# Mutating a minibinder against a DUF1876 protein

The target is a DUF1876 domain-containing protein from Streptomycetaceae.

Target sequence: MDTMRHEWDVRLFFDEDGRHTECEARLVGERAPGVTARGASTCSDTDRPEARIGEELAAARALSALARKVFSQASGDIEDEVRRPIHLMY

Starting binder: SERVEEFEKVLDELVDKLKKVLPEPDREEIEEIKEELLEAQKKMVKKPPKLLAAVLKGLFNVATGALLGYAKEYGIEEEGKELIKKLEKIFNN

Backbone model:
């Protein structure tokens, strides 16, 4: 069975200053909604986790936020389809 | 609407409790989640078609999961669970 495949990519960008990690998640792709989202992680002096754990937490938060934005985009798109007045098509 | 006002009151309580324990960047995310949940509730009370309702429920689940994660991390898990259960009851009614 033939299917048409196209792709969306999620790219993660990290900015770190030792104890603070910010992650930006960017959804890219043909016909993808142009949404971005951010997540952050801050470790205290008394908690000295591996730098990788801070990145993992910031990334997870950014991806969670991105999912919410994709849901929001889908809800708006569905609303636009359901409520499009026919008389405005001309 | 009465249900939107009820939802907002419970949501404000949860957000206020979280902001007392969260550092500044996490407070910004909590405010964003609050706005997303309030907008979802405003749409949900209009009794949307099945597909739209499913999308709004998906948003609700991811958003409240994020709030619960913060509540667990910062030591107010039981309060967070109770308030999220109240939100869920209003949202799905």
């Amino acid at each position: 069975m033939d299917t048409m495949r196209h792709e969306w990519d999620v790219r993660l960008f990290f900015d770190e200053d030792g104890r603070h990690t910010e992650c930006e998640a960017r959804l890219v792709g043909e016909r993808a909604p142009g949404v971005t989202a951010r997540g952050a992680s801050t470790c205290s002096d008394t908690d000295r986790p591996e730098a990788r754990i801070g990145e993992e937490l910031a990334a997870a938060r950014a991806l969670s936020a991105l999912a919410r934005k994709v849901f929001s985009q889908a809800s708006g798109d569905i609303e636009d389809e359901v409520r499009r007045p026919i008389h405005l098509m001309y | 609407s009465e249900r939107v006002e009820e939802f907002e009151k419970v949501l404000d309580e949860l957000v206020d409790k979280l902001k007392k324990v969260l550092p500044e960047p996490d407070r910004e995310e909590i405010e964003e989640i609050k706005e997303e949940l309030l907008e979802a509730q405003k749409k949900m009370v209009k009794k949307p078609p099945k597909l739209l309702a499913a999308v709004l429920k998906g948003l609700f689940n991811v958003a409240t999961g994020a709030l619960l994660g913060y509540a667990k991390e910062y030591g107010i898990e039981e309060e967070g669970k109770e308030l999220i259960k109240k939100l869920e009851k209003i949202f799905n009614n």

Every complex described here is a computer model, and every binding outcome is a prediction drawn from those models.

## Round 1: Lys43→Asn and Pro49→Trp

What happens when the binder's Lys43, in helix 2, becomes asparagine and Pro49, in a loop, becomes tryptophan?

Prediction: The pair is expected to reduce affinity greatly. Lys43 hydrogen-bonds to the target's Ser75 and forms a salt bridge with Glu79, whereas the shorter, neutral asparagine makes no lasting contact. Trp49 gains a contact with the target's Val82. Losing the lysine is a plausible cause, though the two mutations are not tested separately.

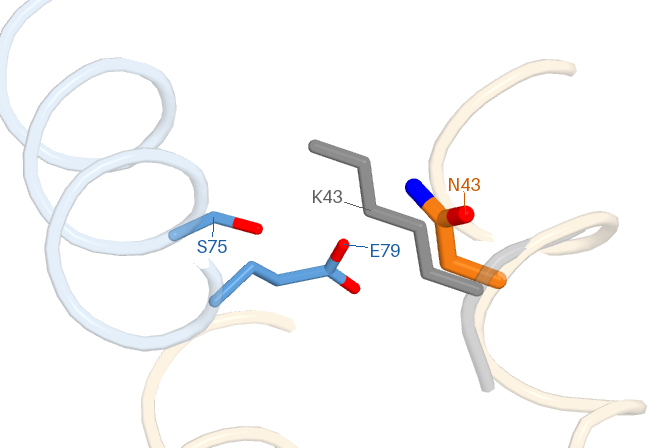
Lys43→Asn near the target's Ser75 and Glu79, with the old side chain in gray, the new one in orange and target residues in blue. Only one of the repeated predictions is pictured each time, with dashes for its possible hydrogen bonds; the discussion ignores those that don't recur across predictions.

## Round 2: Leu56→Gln and Ala66→Glu

How does the starting design respond to two polar side chains in helix 3?

Prediction: The predicted effect is positive. Leu56 only grazes the target's Ser75, while glutamine hydrogen-bonds to it. Ala66 hardly reaches the target's Ser64 and Arg68, while glutamate rests against both and forms a salt bridge with the arginine. Each mutation gives a polar target residue a suitable partner, so either or both may help. This design becomes the parent, the one on which further mutations are made.

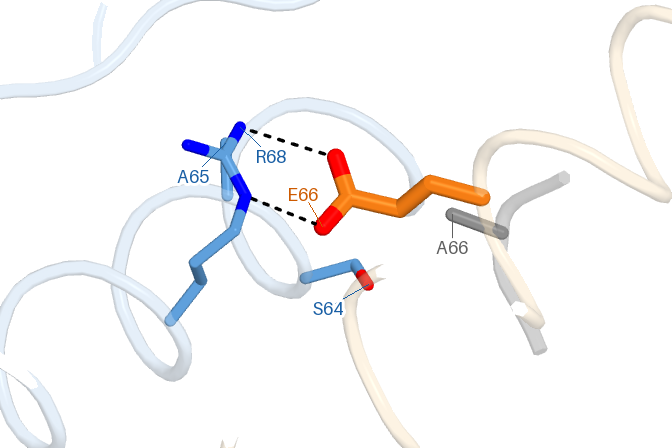
Ala66→Glu beside the target's Ser64, Ala65 and Arg68.

## Round 3: Leu59→Ala

What does trimming the binder's Leu59, in helix 3, do?

Prediction: It is expected to reduce affinity sharply. Leucine lies against the target's Phe71 and Ser72, and alanine keeps only the Phe71 contact. A lone methyl group probably covers too little of the aromatic ring. The parent keeps its leucine.

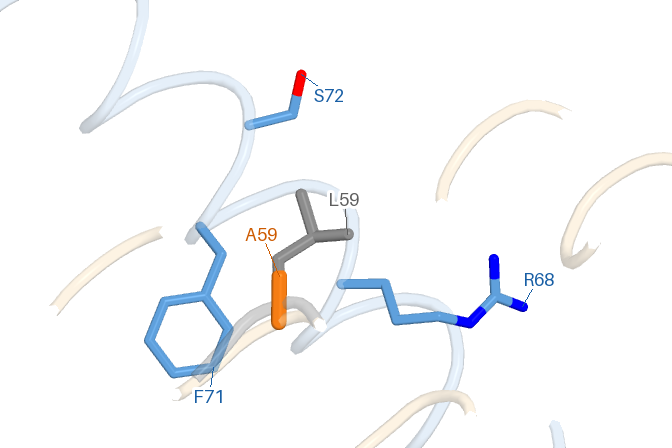
Leu59→Ala with the target's Arg68, Phe71 and Ser72.

## Round 4: Glu73→Asp

Does it matter if the acid at binder position 73, in helix 3, is one carbon shorter?

Prediction: The predicted effect is neutral. Aspartate preserves the salt bridge to the target's Arg61, suggesting that either length can deliver the charge. A further salt bridge appears between the binder's Asp26 and the target's Arg38, without an evident benefit. The parent is unchanged.

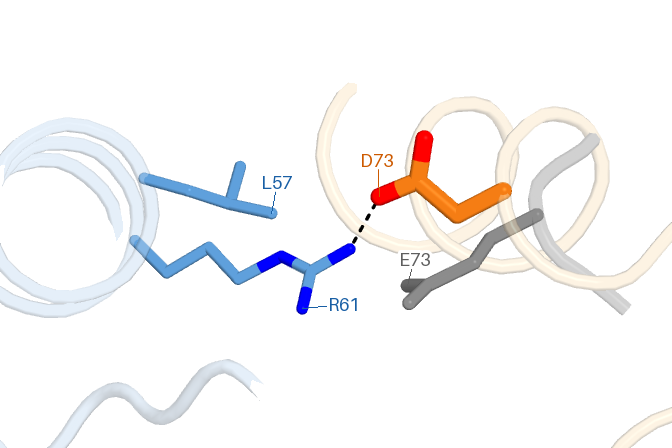
Glu73→Asp near the target's Leu57 and Arg61.

## Round 5: Glu29→Gln

What follows from replacing the binder's Glu29, in helix 2, with its neutral amide counterpart?

Prediction: The mutation is expected to enhance affinity. Glu29 gives up a salt bridge with the target's Arg68, and glutamine instead hydrogen-bonds to the backbone of Arg38, in a target strand. The binder's Glu32 now pairs with Arg68 as well as Lys69. With Glu36 and Glu66 also near Arg68, the charge at position 29 may have been redundant. The new parent carries Gln29, Gln56 and Glu66.

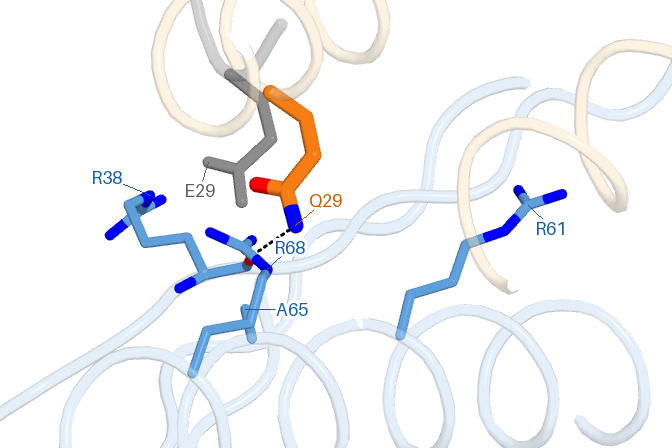
Glu29→Gln among the target's Arg38, Arg61, Ala65 and Arg68.

## Round 6: Lys43→Arg

How does arginine compare with lysine at binder position 43?

Prediction: Affinity is expected to stay about the same. Arginine retains the salt bridge to the target's Glu79 and still touches Ser75, although the hydrogen bond to that serine is gone. A long, positive side chain therefore seems to matter more than this particular hydrogen bond. Lys43 stays.

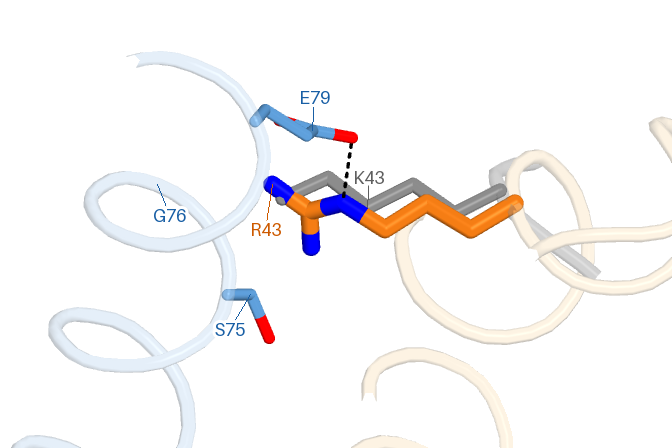
Lys43→Arg facing the target's Ser75, Gly76 and Glu79.

## Round 7: Leu59→Ala

What does alanine at binder position 59 do now that the parent contains Gln29?

Prediction: The predicted effect is strongly negative, as before. This time both leucine and alanine contact only the target's Phe71, so a lost partner cannot explain the result. The likelier cause is reduced hydrophobic bulk, against the ring or within the binder itself. Leu59 is retained.

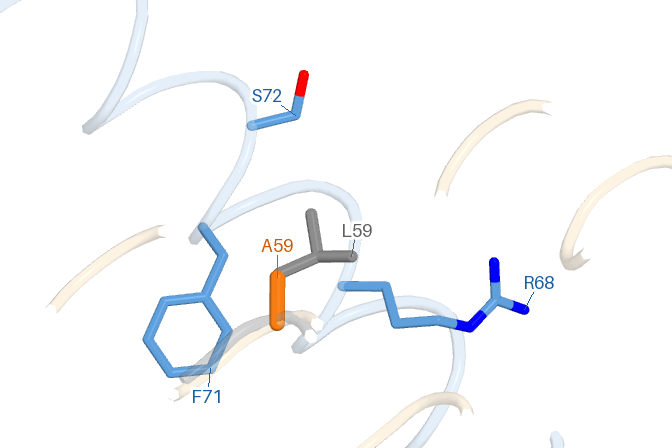
Leu59→Ala shown with the target's Arg68, Phe71 and Ser72.

## Round 8: Gln29→Lys and Glu32→Lys

How does the binder fare with two more lysines in helix 2?

Prediction: A large reduction in affinity is expected. Lys29 keeps the hydrogen bond to the backbone of the target's Arg38, but Lys32 loses the salt bridges to Arg68 and Lys69 and finds no stable replacement. Both mutations bring positive charge toward an already positive surface, so repulsion may add to the loss. Neither is carried forward.

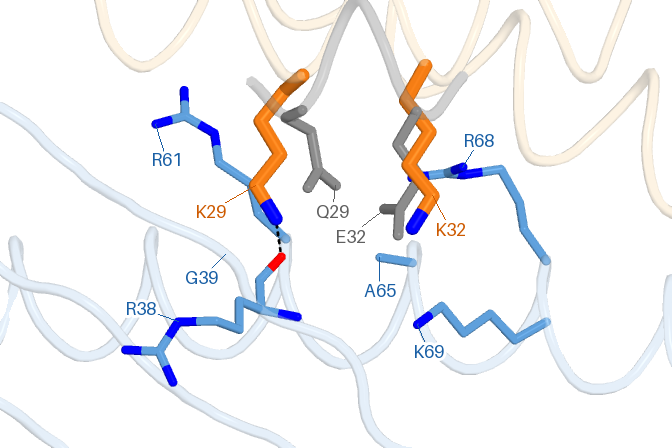
Gln29→Lys and Glu32→Lys near the target's Arg38, Arg61, Arg68 and Lys69.

## Round 9: Pro23→Thr and Glu32→Tyr

What if the binder's loop residue Pro23 becomes threonine while Glu32 becomes tyrosine?

Prediction: Together they are expected to reduce affinity substantially. Threonine loses the proline's contact with the target's Thr42. Tyrosine merely brushes Arg68 and, being uncharged, replaces neither salt bridge. The binder's Pro25 picks up a contact with the target's Ala40, apparently too little to compensate. Either mutation could contribute, and the parent stands.

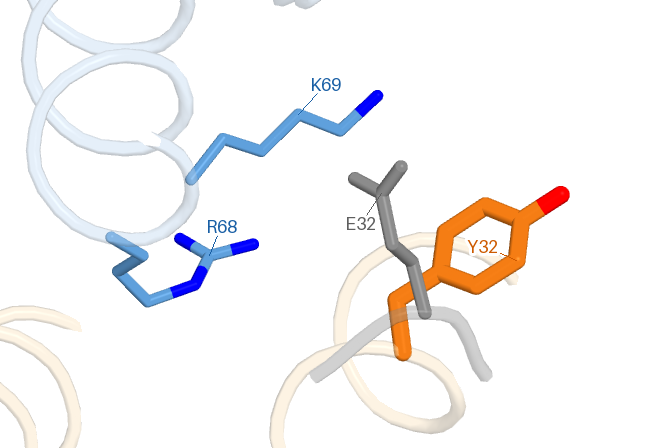
Glu32→Tyr beside the target's Arg68 and Lys69.

## Round 10: Tyr70→Gln and Glu73→Trp

What comes of changing two helix 3 residues that meet the target's Arg61?

Prediction: The predicted effect is negative. Tyr70 leans against Arg61, which glutamine scarcely reaches. Trp73 contacts the target's Leu57 but gives up the salt bridge to Arg61.

Other contacts shift too: the binder's Glu32 loses both salt bridges, while its Asp26 gains a hydrogen bond to the target's Thr42. Arg61 may prefer an aromatic ring and an acid in their original places, but these wider changes make the cause uncertain. Both mutations are dropped.

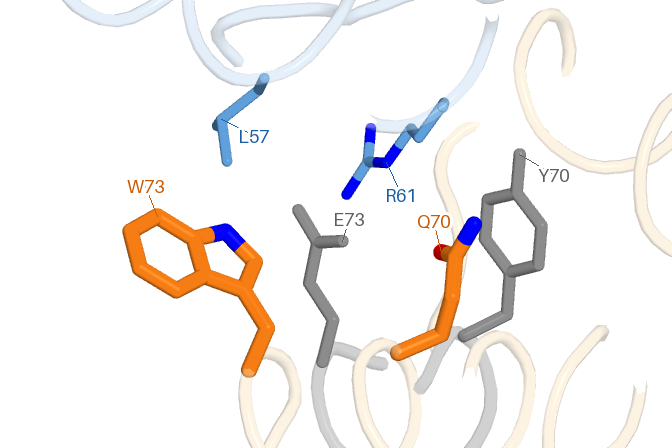
Tyr70→Gln and Glu73→Trp around the target's Leu57 and Arg61.

## Round 11: Glu66→Asn

How does a shorter, neutral side chain behave at binder position 66?

Prediction: It is expected to reduce affinity markedly. In this parent, Glu66 hydrogen-bonds to the target's Ser64, fits against Ser64 and Arg68, and forms a salt bridge with Arg68. Asparagine keeps only the hydrogen bond. This single mutation suggests that glutamate's charge, reach or both are important. Glu66 remains.

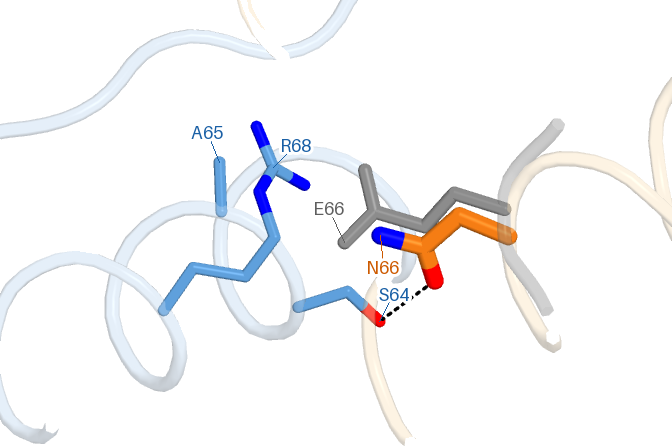
Glu66→Asn next to the target's Ser64, Ala65 and Arg68.

## Round 12: Gly58→Pro

What does proline do in place of the binder's Gly58, in helix 3?

Prediction: The predicted effect is negative. Glycine has only a glancing contact with the target's Phe71, while proline sits against the ring, and the binder's Pro49 gains a contact with the target's Val82. These additions do not explain the decline. Proline cannot donate a backbone hydrogen bond and tends to distort helices, which may outweigh the extra packing. The parent keeps glycine.

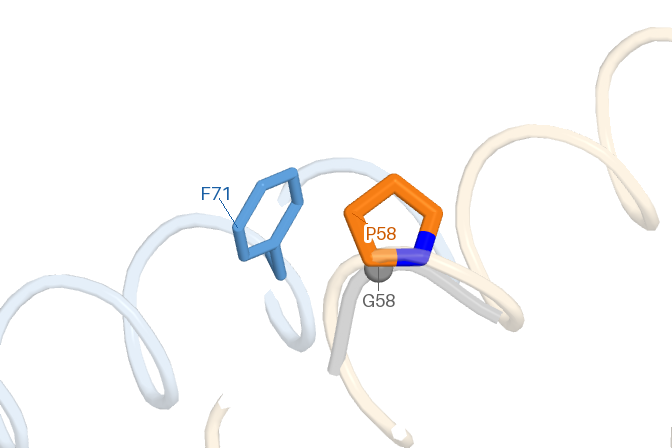
Gly58→Pro beside the target's Phe71.

## Round 13: Leu51→Phe

How is an aromatic ring received at binder position 51, in helix 3?

Prediction: Phenylalanine is expected to reduce affinity. Both side chains contact the target's Ile78, so the ring adds no new partner. Elsewhere, the binder's Gln29 loses its hydrogen bond to the target's Arg38 backbone. The bulkier residue may shift how the binder sits, although the local contacts offer no clear explanation. Leu51 stays.

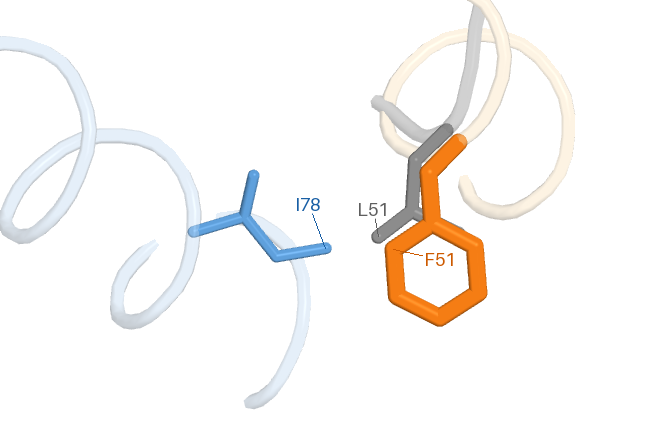
Leu51→Phe against the target's Ile78.

## Round 14: Asp26→Ile

What happens when the binder's Asp26, in helix 2, becomes hydrophobic?

Prediction: Little change in affinity is expected. Aspartate and isoleucine both just skim the target's Ala40 and Arg61. The position seems too peripheral for this change in chemistry to matter, and the parent is kept.

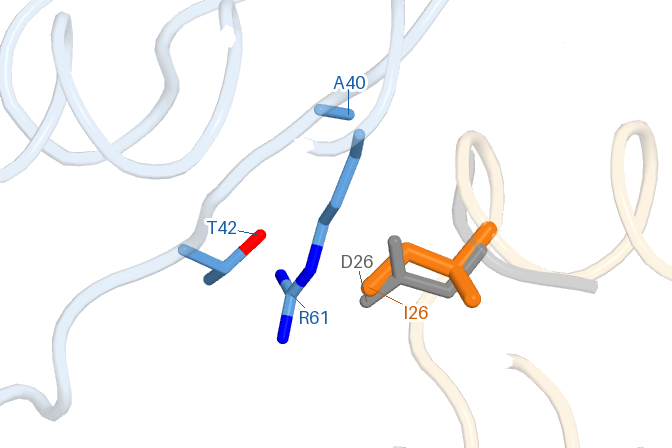
Asp26→Ile near the target's Ala40, Thr42 and Arg61.

## Round 15: Leu11→Ala and Glu66→Ser

What is the effect of shrinking both Leu11, in binder helix 1, and Glu66?

Prediction: The combination is expected to reduce affinity. Position 11 has no persistent target contact before or after, though alanine could loosen the binder's own fold. Ser66 hydrogen-bonds to the target's Arg68 but loses the salt bridge and the contacts with Ser64. The binder's Glu32 also loses its bridge to Arg68. This agrees with round 11 in favoring glutamate, although Leu11→Ala may share responsibility. Neither mutation is adopted.

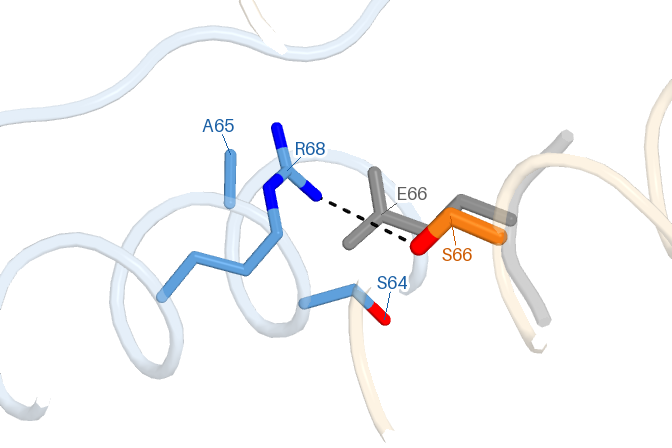
Glu66→Ser with the target's Ser64, Ala65 and Arg68.

## Round 16: Glu32→Arg

What does reversing the charge at binder position 32 do on its own?

Prediction: The predicted effect is strongly negative. The salt bridges to the target's Arg68 and Lys69 both vanish, and arginine settles on no other partner. Removing this glutamate may thus account for much of the decline in rounds 8 and 9 too. Since neutral tyrosine also featured there, lost attraction is a more general explanation than repulsion. Glu32 is retained.

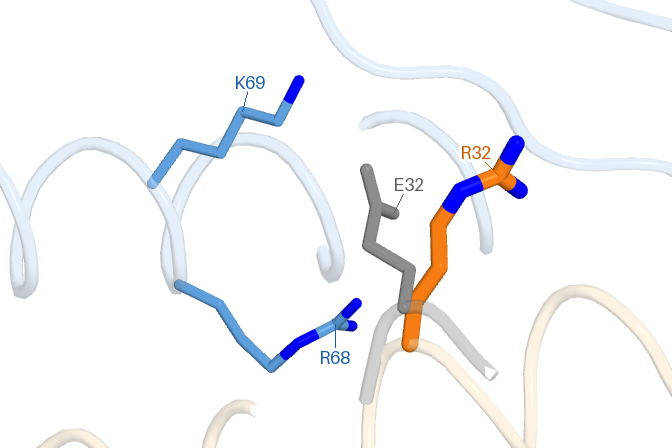
Glu32→Arg facing the target's Arg68 and Lys69.

## Round 17: Val62→Gln

How does a longer, polar residue compare with the binder's Val62, in helix 3?

Prediction: Glutamine is expected to reduce affinity. Valine rests against the target's Arg68. Glutamine keeps that contact, adds one with Ala67 and hydrogen-bonds to Ser64, so the contacts alone do not explain the result. Stripping water from an amide may cost more than the new bond returns in a spot suited to a compact hydrophobic group. Val62 stays.

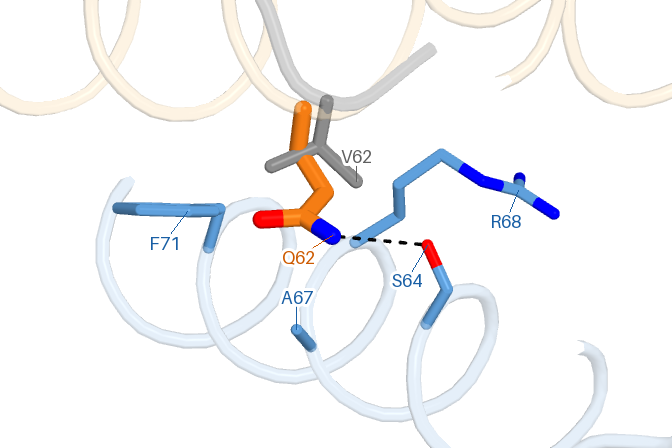
Val62→Gln among the target's Ser64, Ala67, Arg68 and Phe71.

## The final design

The best design is the parent established in round 5, carrying Glu29→Gln, Leu56→Gln and Ala66→Glu. It is expected to bind more tightly than the starting design, and its interface is modeled with confidence.

Final binder: SERVEEFEKVLDELVDKLKKVLPEPDREQIEEIKEELLEAQKKMVKKPPKLLAAVQKGLFNVATGELLGYAKEYGIEEEGKELIKKLEKIFNN

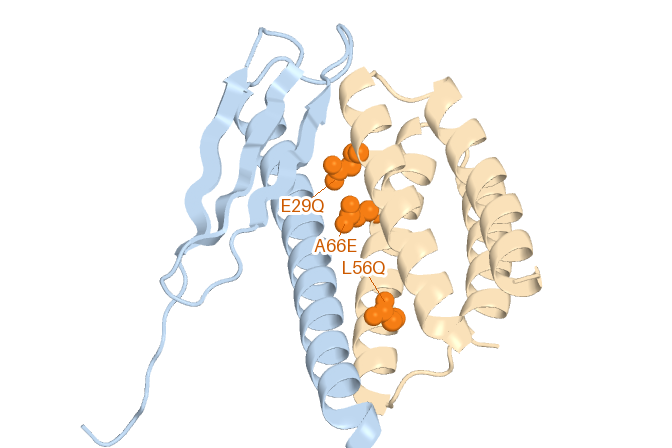
The final complex, with the target in pale blue, the binder in pale orange and the side chains that differ from the start as orange spheres.

## What this target wants from a binder

The predictions favor acids facing the target's basic residues. On the binder, Glu32 and Glu36 pair with the target's Arg68 and Lys69, and Glu66 bridges to Arg68 while hydrogen-bonding to Ser64. Either glutamate or aspartate at binder position 73 serves the target's Arg61, with Tyr70 alongside. More acid is not always favored: at position 29, a neutral glutamine reaching the target's Arg38 backbone is preferred.

Farther along the target helix, Phe71 and Ile78 meet the binder's hydrophobic Leu51, Leu52, Val55 and Leu59, with a full-sized side chain strongly favored at 59. The binder's Gln56 offers the target's Ser75 a hydrogen bond, though its individual benefit is untested. Lysine or arginine at binder position 43 complements the target's Glu79.

The predictions argue against removing the acids at binder positions 32 and 66, placing positive charge at 32, or trimming Leu59. They also disfavor phenylalanine at 51, proline at 58 and glutamine at 62. The last two show that added contacts can come with lower predicted affinity, probably when a side chain suits its helix or its surroundings poorly.